User: The target is a bacterial DUF2190 family protein: MGRQIGEQLAGRSILRLPVAKGTKLVDGDIVALNAEGYAVQASKAADLVAAGAAQEHADNTAGENGDCYVRVQRGVFVLKNEGDIKETDLLKPCYFAGPDSVTLTADGSSVAGKVFAVEGDVVAVDMF

The starting nanobody, numbered sequentially along its chain, is: EVQLVESGGGLVQAGGSLRLSCVASGITIGSHILAWYRQPPGNERDWVATIAGKLILYADSVKGRFTVSRDNAKNTLYLQMNSLEPEDTATYYCWDQDNKIWGQGTLVTVSS

Modelled complex:
Amino acid sequence: MGRQIGEQLAGRSILRLPVAKGTKLVDGDIVALNAEGYAVQASKAADLVAAGAAQEHADNTAGENGDCYVRVQRGVFVLKNEGDIKETDLLKPCYFAGPDSVTLTADGSSVAGKVFAVEGDVVAVDMF
Amino acid sequence: EVQLVESGGGLVQAGGSLRLSCVASGITIGSHILAWYRQPPGNERDWVATIAGKLILYADSVKGRFTVSRDNAKNTLYLQMNSLEPEDTATYYCWDQDNKIWGQGTLVTVSS
């Protein structure tokens, strides 16, 4: 039986994503897909595709790729500002700097989403 | 022990108003990223609103009807819900993103 990569429910923007080998996700984590299409915690790493926020715990630390799934909500999420994102950067792409933080620096990272709003130490990031 | 406790839910007729409270203990919520979510019966949990410092964001479905606020002196997050509709029926949860802690929820039922 083939692995299900994702499922989007109408009106809810929810994906059901297979979890990567050795990965633990907690409710509220920012989730990305790795190069193989499996859900991991967001981080400063190349080749990630931002997915959204986990809606549940999913613990695949002892499993193989896709042995469990996680529901991930698409949307706009508040992440920490590395300090370089300003209000003049509205609608620009921003990049993961850590599991809950973003920067304008693309090097060694992946797009987290678009800058939706900026307020000092926090940035609303559009991950639709 | 760190806890978030929601209250203020109940039964209200469509068009009515309710004010939800989320009281934090064991932590100070001052500058935390805080949010309200709701889970309609039989459905997935939906984001409602986020407050982080001066930044306030609302889901499109509640804009203009709901207002989030906080009172740091009372360590309390609020959700004022006006012009309630049956589609607002859900268990409402507060969320502290900094600590990744959920409250236990308070049920809001909106009758037509």

Model: Nothing here is measured in a lab; structures and outcomes alike are computed predictions.

User: In the binder's CDR2, K54 and L55 rest against target E119, and L55 also against target V78. Does K54L with L55E improve affinity?

Model: No, predicted affinity drops sharply, and no reliable binding pose emerges. Removing a positive charge and adding a negative one beside acidic E119 may cause repulsion.

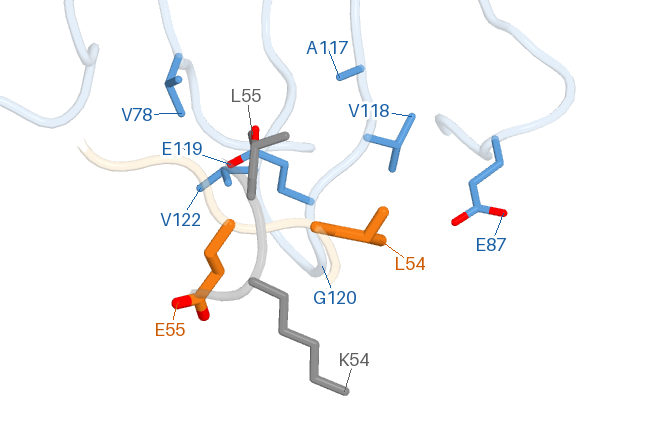
K54L and L55E near target V78 and E119, with old side chains gray, new ones orange and target residues blue. Each close-up shows one of several predicted models, with close polar atoms joined by dashes; a bond that most other predictions lack is treated as absent in the text.

User: CDR2's L57 only grazes target V76, V78, F116 and A124. Is L57I worth making?

Model: Not for binding; little change is expected, so the starting design remains the current lead. I57 lies against target F116, and this hydrophobic patch seems to accept either isomer.

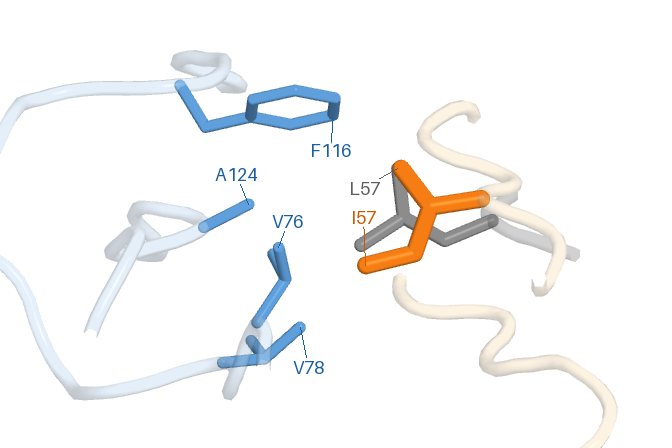
L57I beside target V76, V78, F116 and A124.

User: Back at the residues touching target E119 and V78, what do K54R and L55R do to engagement?

Model: Much weaker engagement is predicted, with no dependable pose. Arginine could complement E119 in charge, but two such long side chains may not fit.

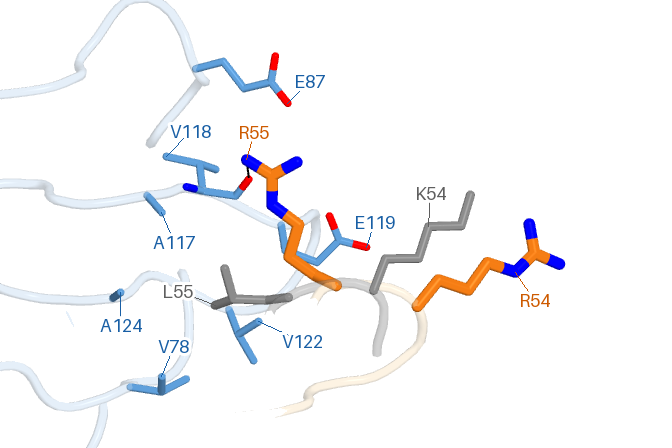
K54R and L55R near target V78, E87 and E119.

User: L57 skims the hydrophobic patch, and CDR3's W95 lies on target G28. Would L57W with W95N make a stronger or weaker binder?

Model: Far weaker, by prediction, and its placement becomes uncertain. Added bulk at 57 or the loss of a flat ring over G28 could be responsible.

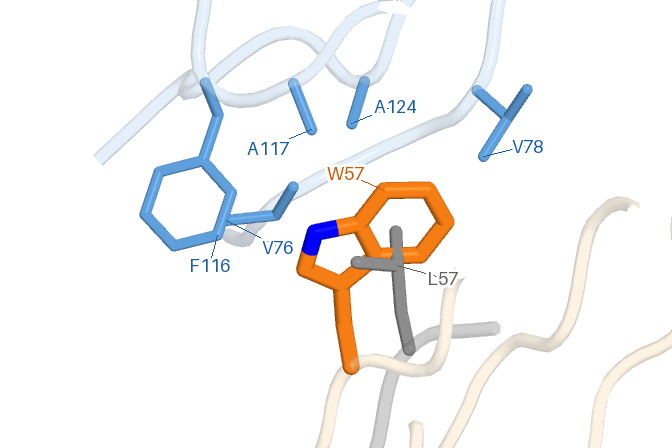
L57W near target V76, V78 and F116.

User: How do L55K and L57V affect recognition, given that both leucines reach target V78, L57 only lightly?

Model: Predicted recognition suffers badly, leaving no trustworthy contacts to inspect. Lysine may be too long or valine too short, but their effects can't be separated.

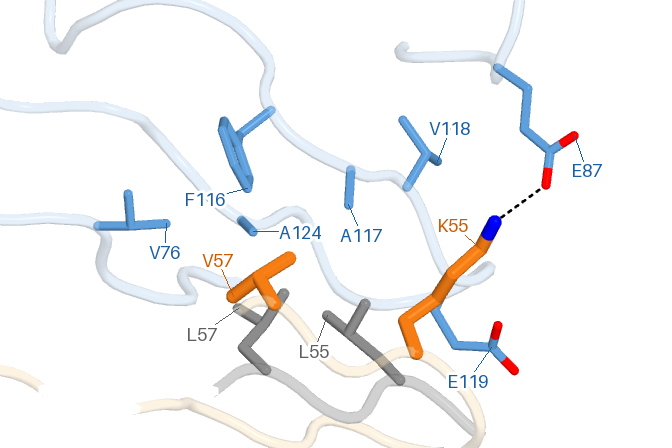
L55K and L57V near target V76, F116 and E119.

User: K54 leans on target E119, while L57 borders the hydrophobic patch. Does K54Y with L57R raise affinity?

Model: No, computed affinity falls steeply, and the complex is poorly defined. Placing a charge against that nonpolar patch is one plausible cost.

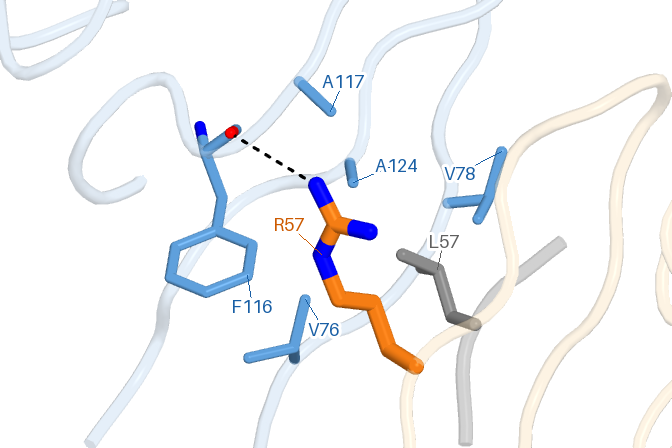
L57R near target V76, V78 and F116.

User: Since L57 makes such light contact with that patch, is L57G worthwhile?

Model: Probably not; binding is predicted to fall a long way, with no settled pose. Leucine may provide useful hydrophobic cover, or glycine may make the binder's backbone too flexible.

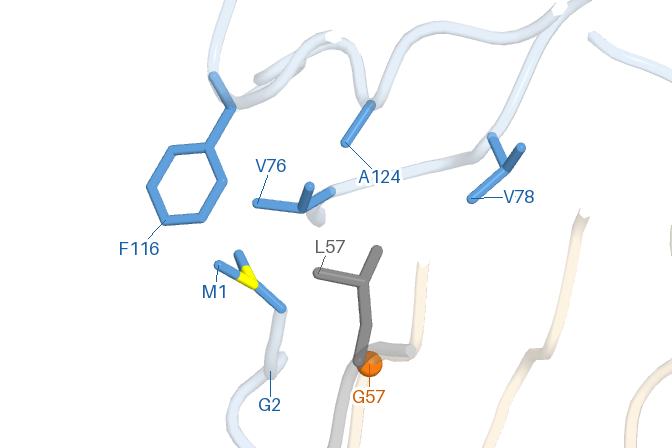
L57G with target V76, V78, F116 and A124.

User: Predict the consequence of K54R with L55F, again replacing the contacts with target E119 and V78.

Model: Much weaker engagement is expected, and no clear binding mode appears. Arginine preserves the charge at 54, so crowding by the ring at 55 is a reasonable suspect, though neither edit is isolated.

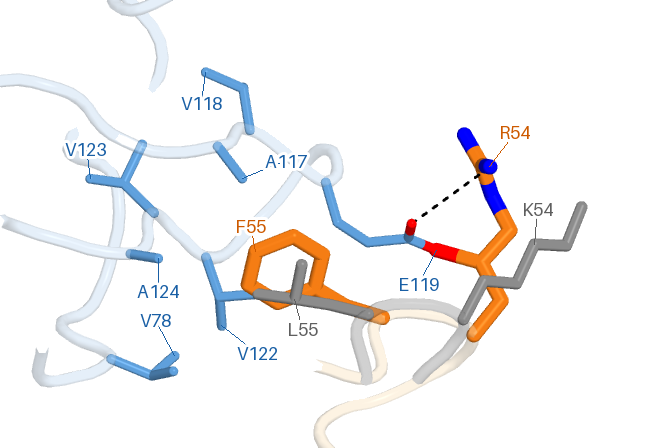
K54R and L55F near target V78, E119 and V122.

User: CDR2's G53 has no consistent target contact, and L57 brushes the hydrophobic patch. Is the binder stronger or weaker with G53K and L57I?

Model: Neither; predicted binding is comparable, so the pair isn't kept. K53 touches target E119 and forms a salt bridge with target D121, while I57 meets target V76 and F116. These added contacts don't explain the flat result.

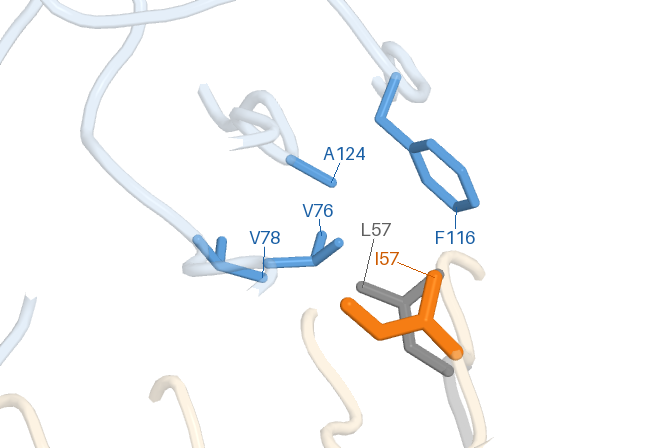
L57I among target V76, V78, F116 and A124.

User: CDR2's T50 and L55 both touch target V78, and L55 also meets target E119. What happens to recognition with T50G and L55M?

Model: Modelled recognition suffers greatly, and the binder can't be placed reliably. Glycine removes a side chain from V78, and the longer methionine may fit poorly; either could matter.

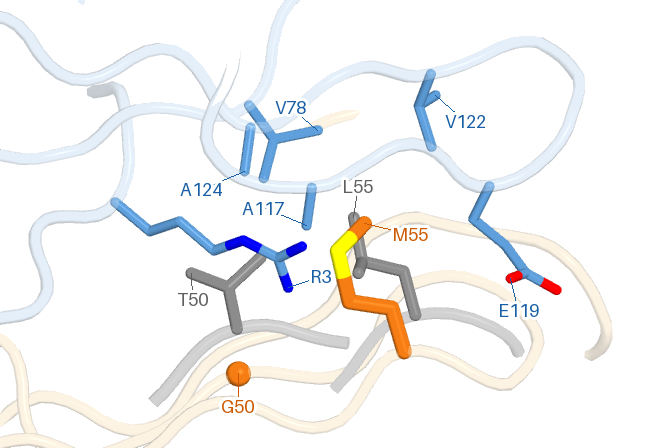
T50G and L55M near target V78, E119 and V122.

User: Does K54Y alone, replacing the lysine against target E119, improve affinity?

Model: No, predicted affinity drops. Y54 still touches E119 and adds a backbone hydrogen bond to it, but binder L55 loses target V78. That loss, or the missing positive charge, may outweigh the new bond.

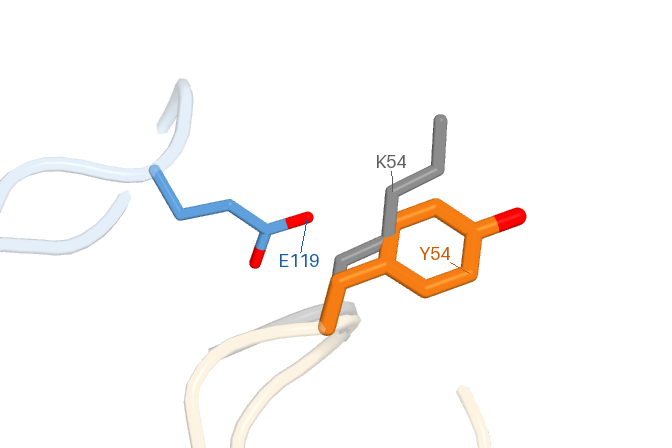
K54Y beside target E119.

User: I'm thinking about L55Y alone, where leucine contacts target V78 and E119. Worth it?

Model: Probably not; a large fall in binding is predicted, without a credible pose. This single edit suggests that position 55 has little room for a ring.

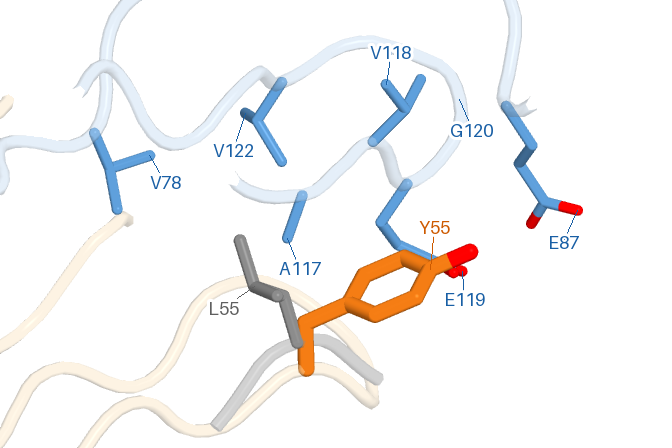
L55Y laid onto the earlier design's pose, near target V78 and E119.

User: CDR3's K100 forms a salt bridge with target D29. What does K100N mean for engagement?

Model: Weaker engagement is predicted. The pose shifts, and N100 hydrogen-bonds to target D27, Q55 and the A54 backbone, also touching target D27 and G28. The framework gains some contacts, but binder E44 and R45 lose their salt bridges to target R71 and D27. The new contacts apparently can't replace three charge pairs.

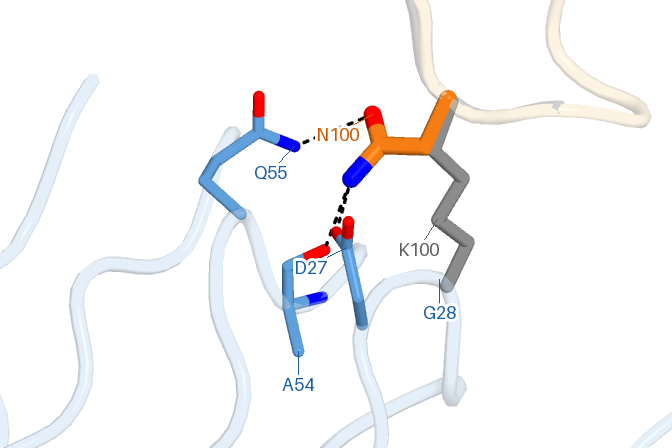
K100N near target D27, G28, A54 and Q55, with the old binder laid onto the new pose.

User: L55 sits against target V78 and E119, with L57 at the hydrophobic patch's edge. Would L55Y with L57Y be stronger or weaker?

Model: Much weaker in the prediction, with no convincing arrangement of the complex. L55Y already does similar harm alone, and a second ring offers no rescue.

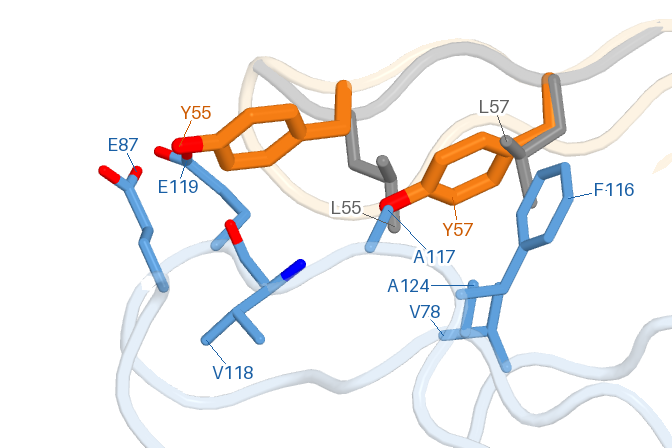
L55Y and L57Y laid onto the earlier design's pose, near target V78, F116 and E119.

User: How does recognition respond to L55N with A59G? L55 touches target V78 and E119, while CDR2's A59 has no lasting target contact.

Model: Predicted recognition improves, making this the current lead. N55 keeps the E119 contact, and G59 still has no steady partner. The pose shifts: binder W47 gains target V78 and binder L57 gains target A117, while binder I33 leaves target V78 and V122, and binder K54 leaves E119. Compact, polar asparagine or flexible glycine may permit this reseating; neither earns the credit alone.

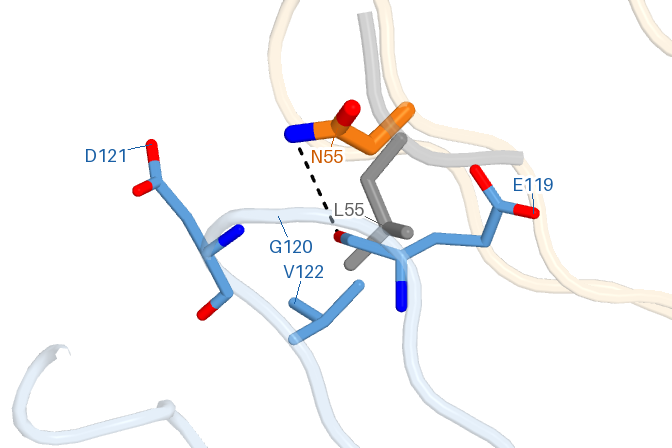
L55N near target E119, G120, D121 and V122, with the old binder laid onto the new pose.

User: L57 now nestles against target V78, A117, E119, V122 and V123. K100 touches target V26 and G28 and pairs with target D29. Do L57M and K100R improve affinity?

Model: Yes, predicted affinity improves, and both join the current lead. M57 contacts target V78, A117, E119, V122 and A124, while R100 retains V26 and the D29 salt bridge. Binder Q97 trades its hydrogen bond to the V78 backbone for one to target D100, and binder D60 leaves target F116. Pliable methionine may suit these strands while arginine preserves the charge pair, though their contributions aren't separated.

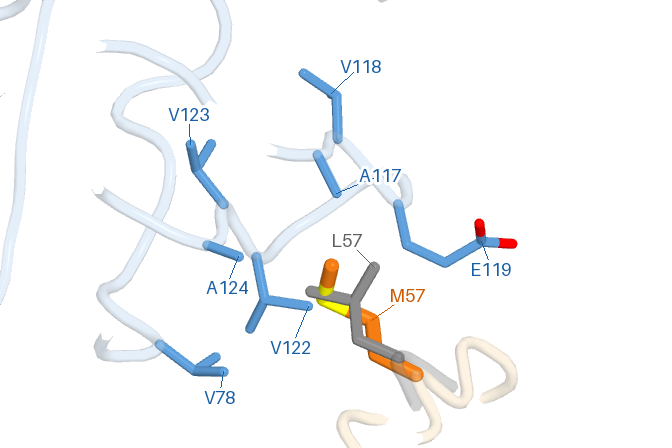
L57M against target V78, A117, E119, V122 and A124.

User: T50 still rests on target V78. Is T50S worth a try?

Model: Probably not; binding is predicted to fall, so threonine stays. S50 also touches V78, but presumably covers it less well without the methyl group.

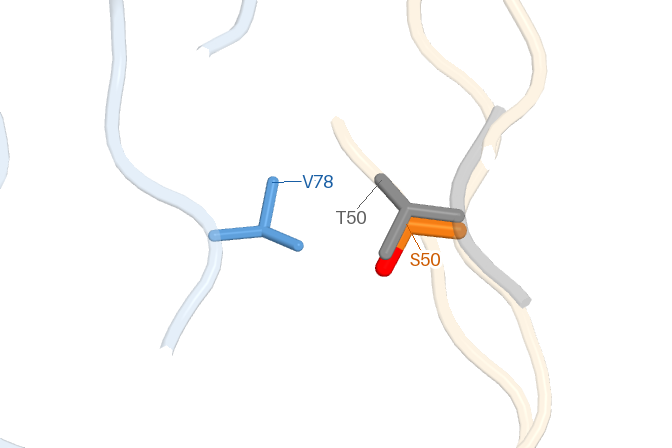
T50S beside target V78.

User: G53 has no regular partner on the target. Predict the effect of G53K on the current lead's engagement.

Model: Stronger engagement is expected, and the edit is kept. Binder K53 and K54 both gain backbone hydrogen bonds to target D121, apparently outweighing the approach of binder D98 to the like-charged target D100. G53K brings no gain alongside L57I in the starting design, so its benefit may depend on the reseated loop.

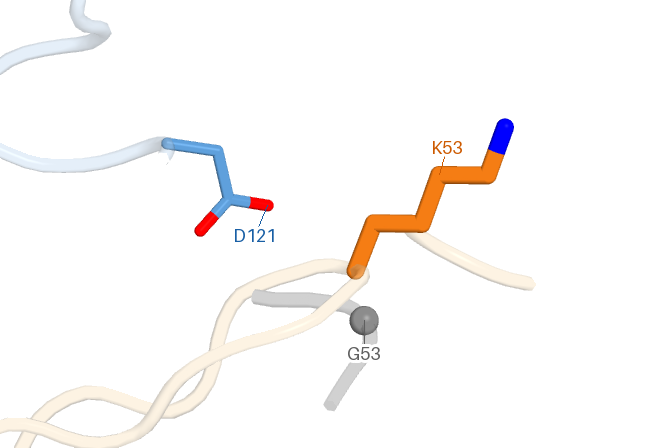
G53K beside target D121.

User: Which design is best overall, and what does this target want?

Model: The best carries G53K, L55N, L57M, A59G and K100R, and is predicted to bind far better than the start: EVQLVESGGGLVQAGGSLRLSCVASGITIGSHILAWYRQPPGNERDWVATIAKKNIMYGDSVKGRFTVSRDNAKNTLYLQMNSLEPEDTATYYCWDQDNRIWGQGTLVTVSS

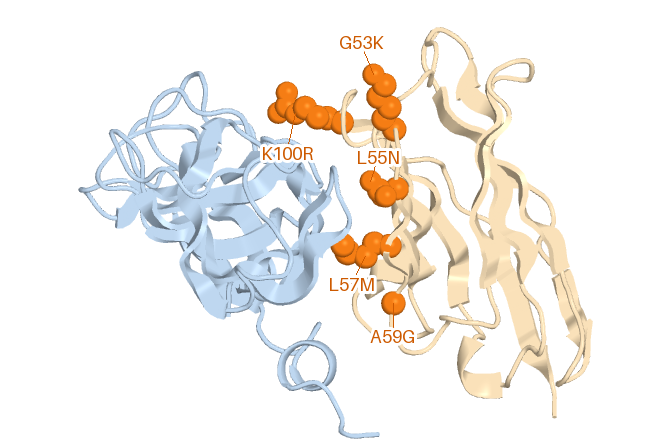
The final complex, with the target pale blue, the binder pale orange and side chains that differ from the start as orange spheres.

The predictions favor nonpolar cover for the target's strands. Binder W47, T50 and M57 gather around target V78, with M57 also reaching target A117 to E119 and V122 to A124. Nearby, they favor K53 and K54 making backbone hydrogen bonds to target D121, and a compact N55 against target E119, accompanied by G59.

Elsewhere they favor a positive side chain at binder position 100 for target D29. The best design also has salt bridges from binder E44, R45 and D98 to target R71, D27 and K80, and rests binder W95 and W102 on target G28 and D27, though none of these is tested alone.

The predictions argue against long or aromatic side chains at binder position 55, tyrosine at 54, glycine at 57, trimming T50 and removing the charge at 100. Rings or arginine at 57 also look risky, but appear only alongside other edits.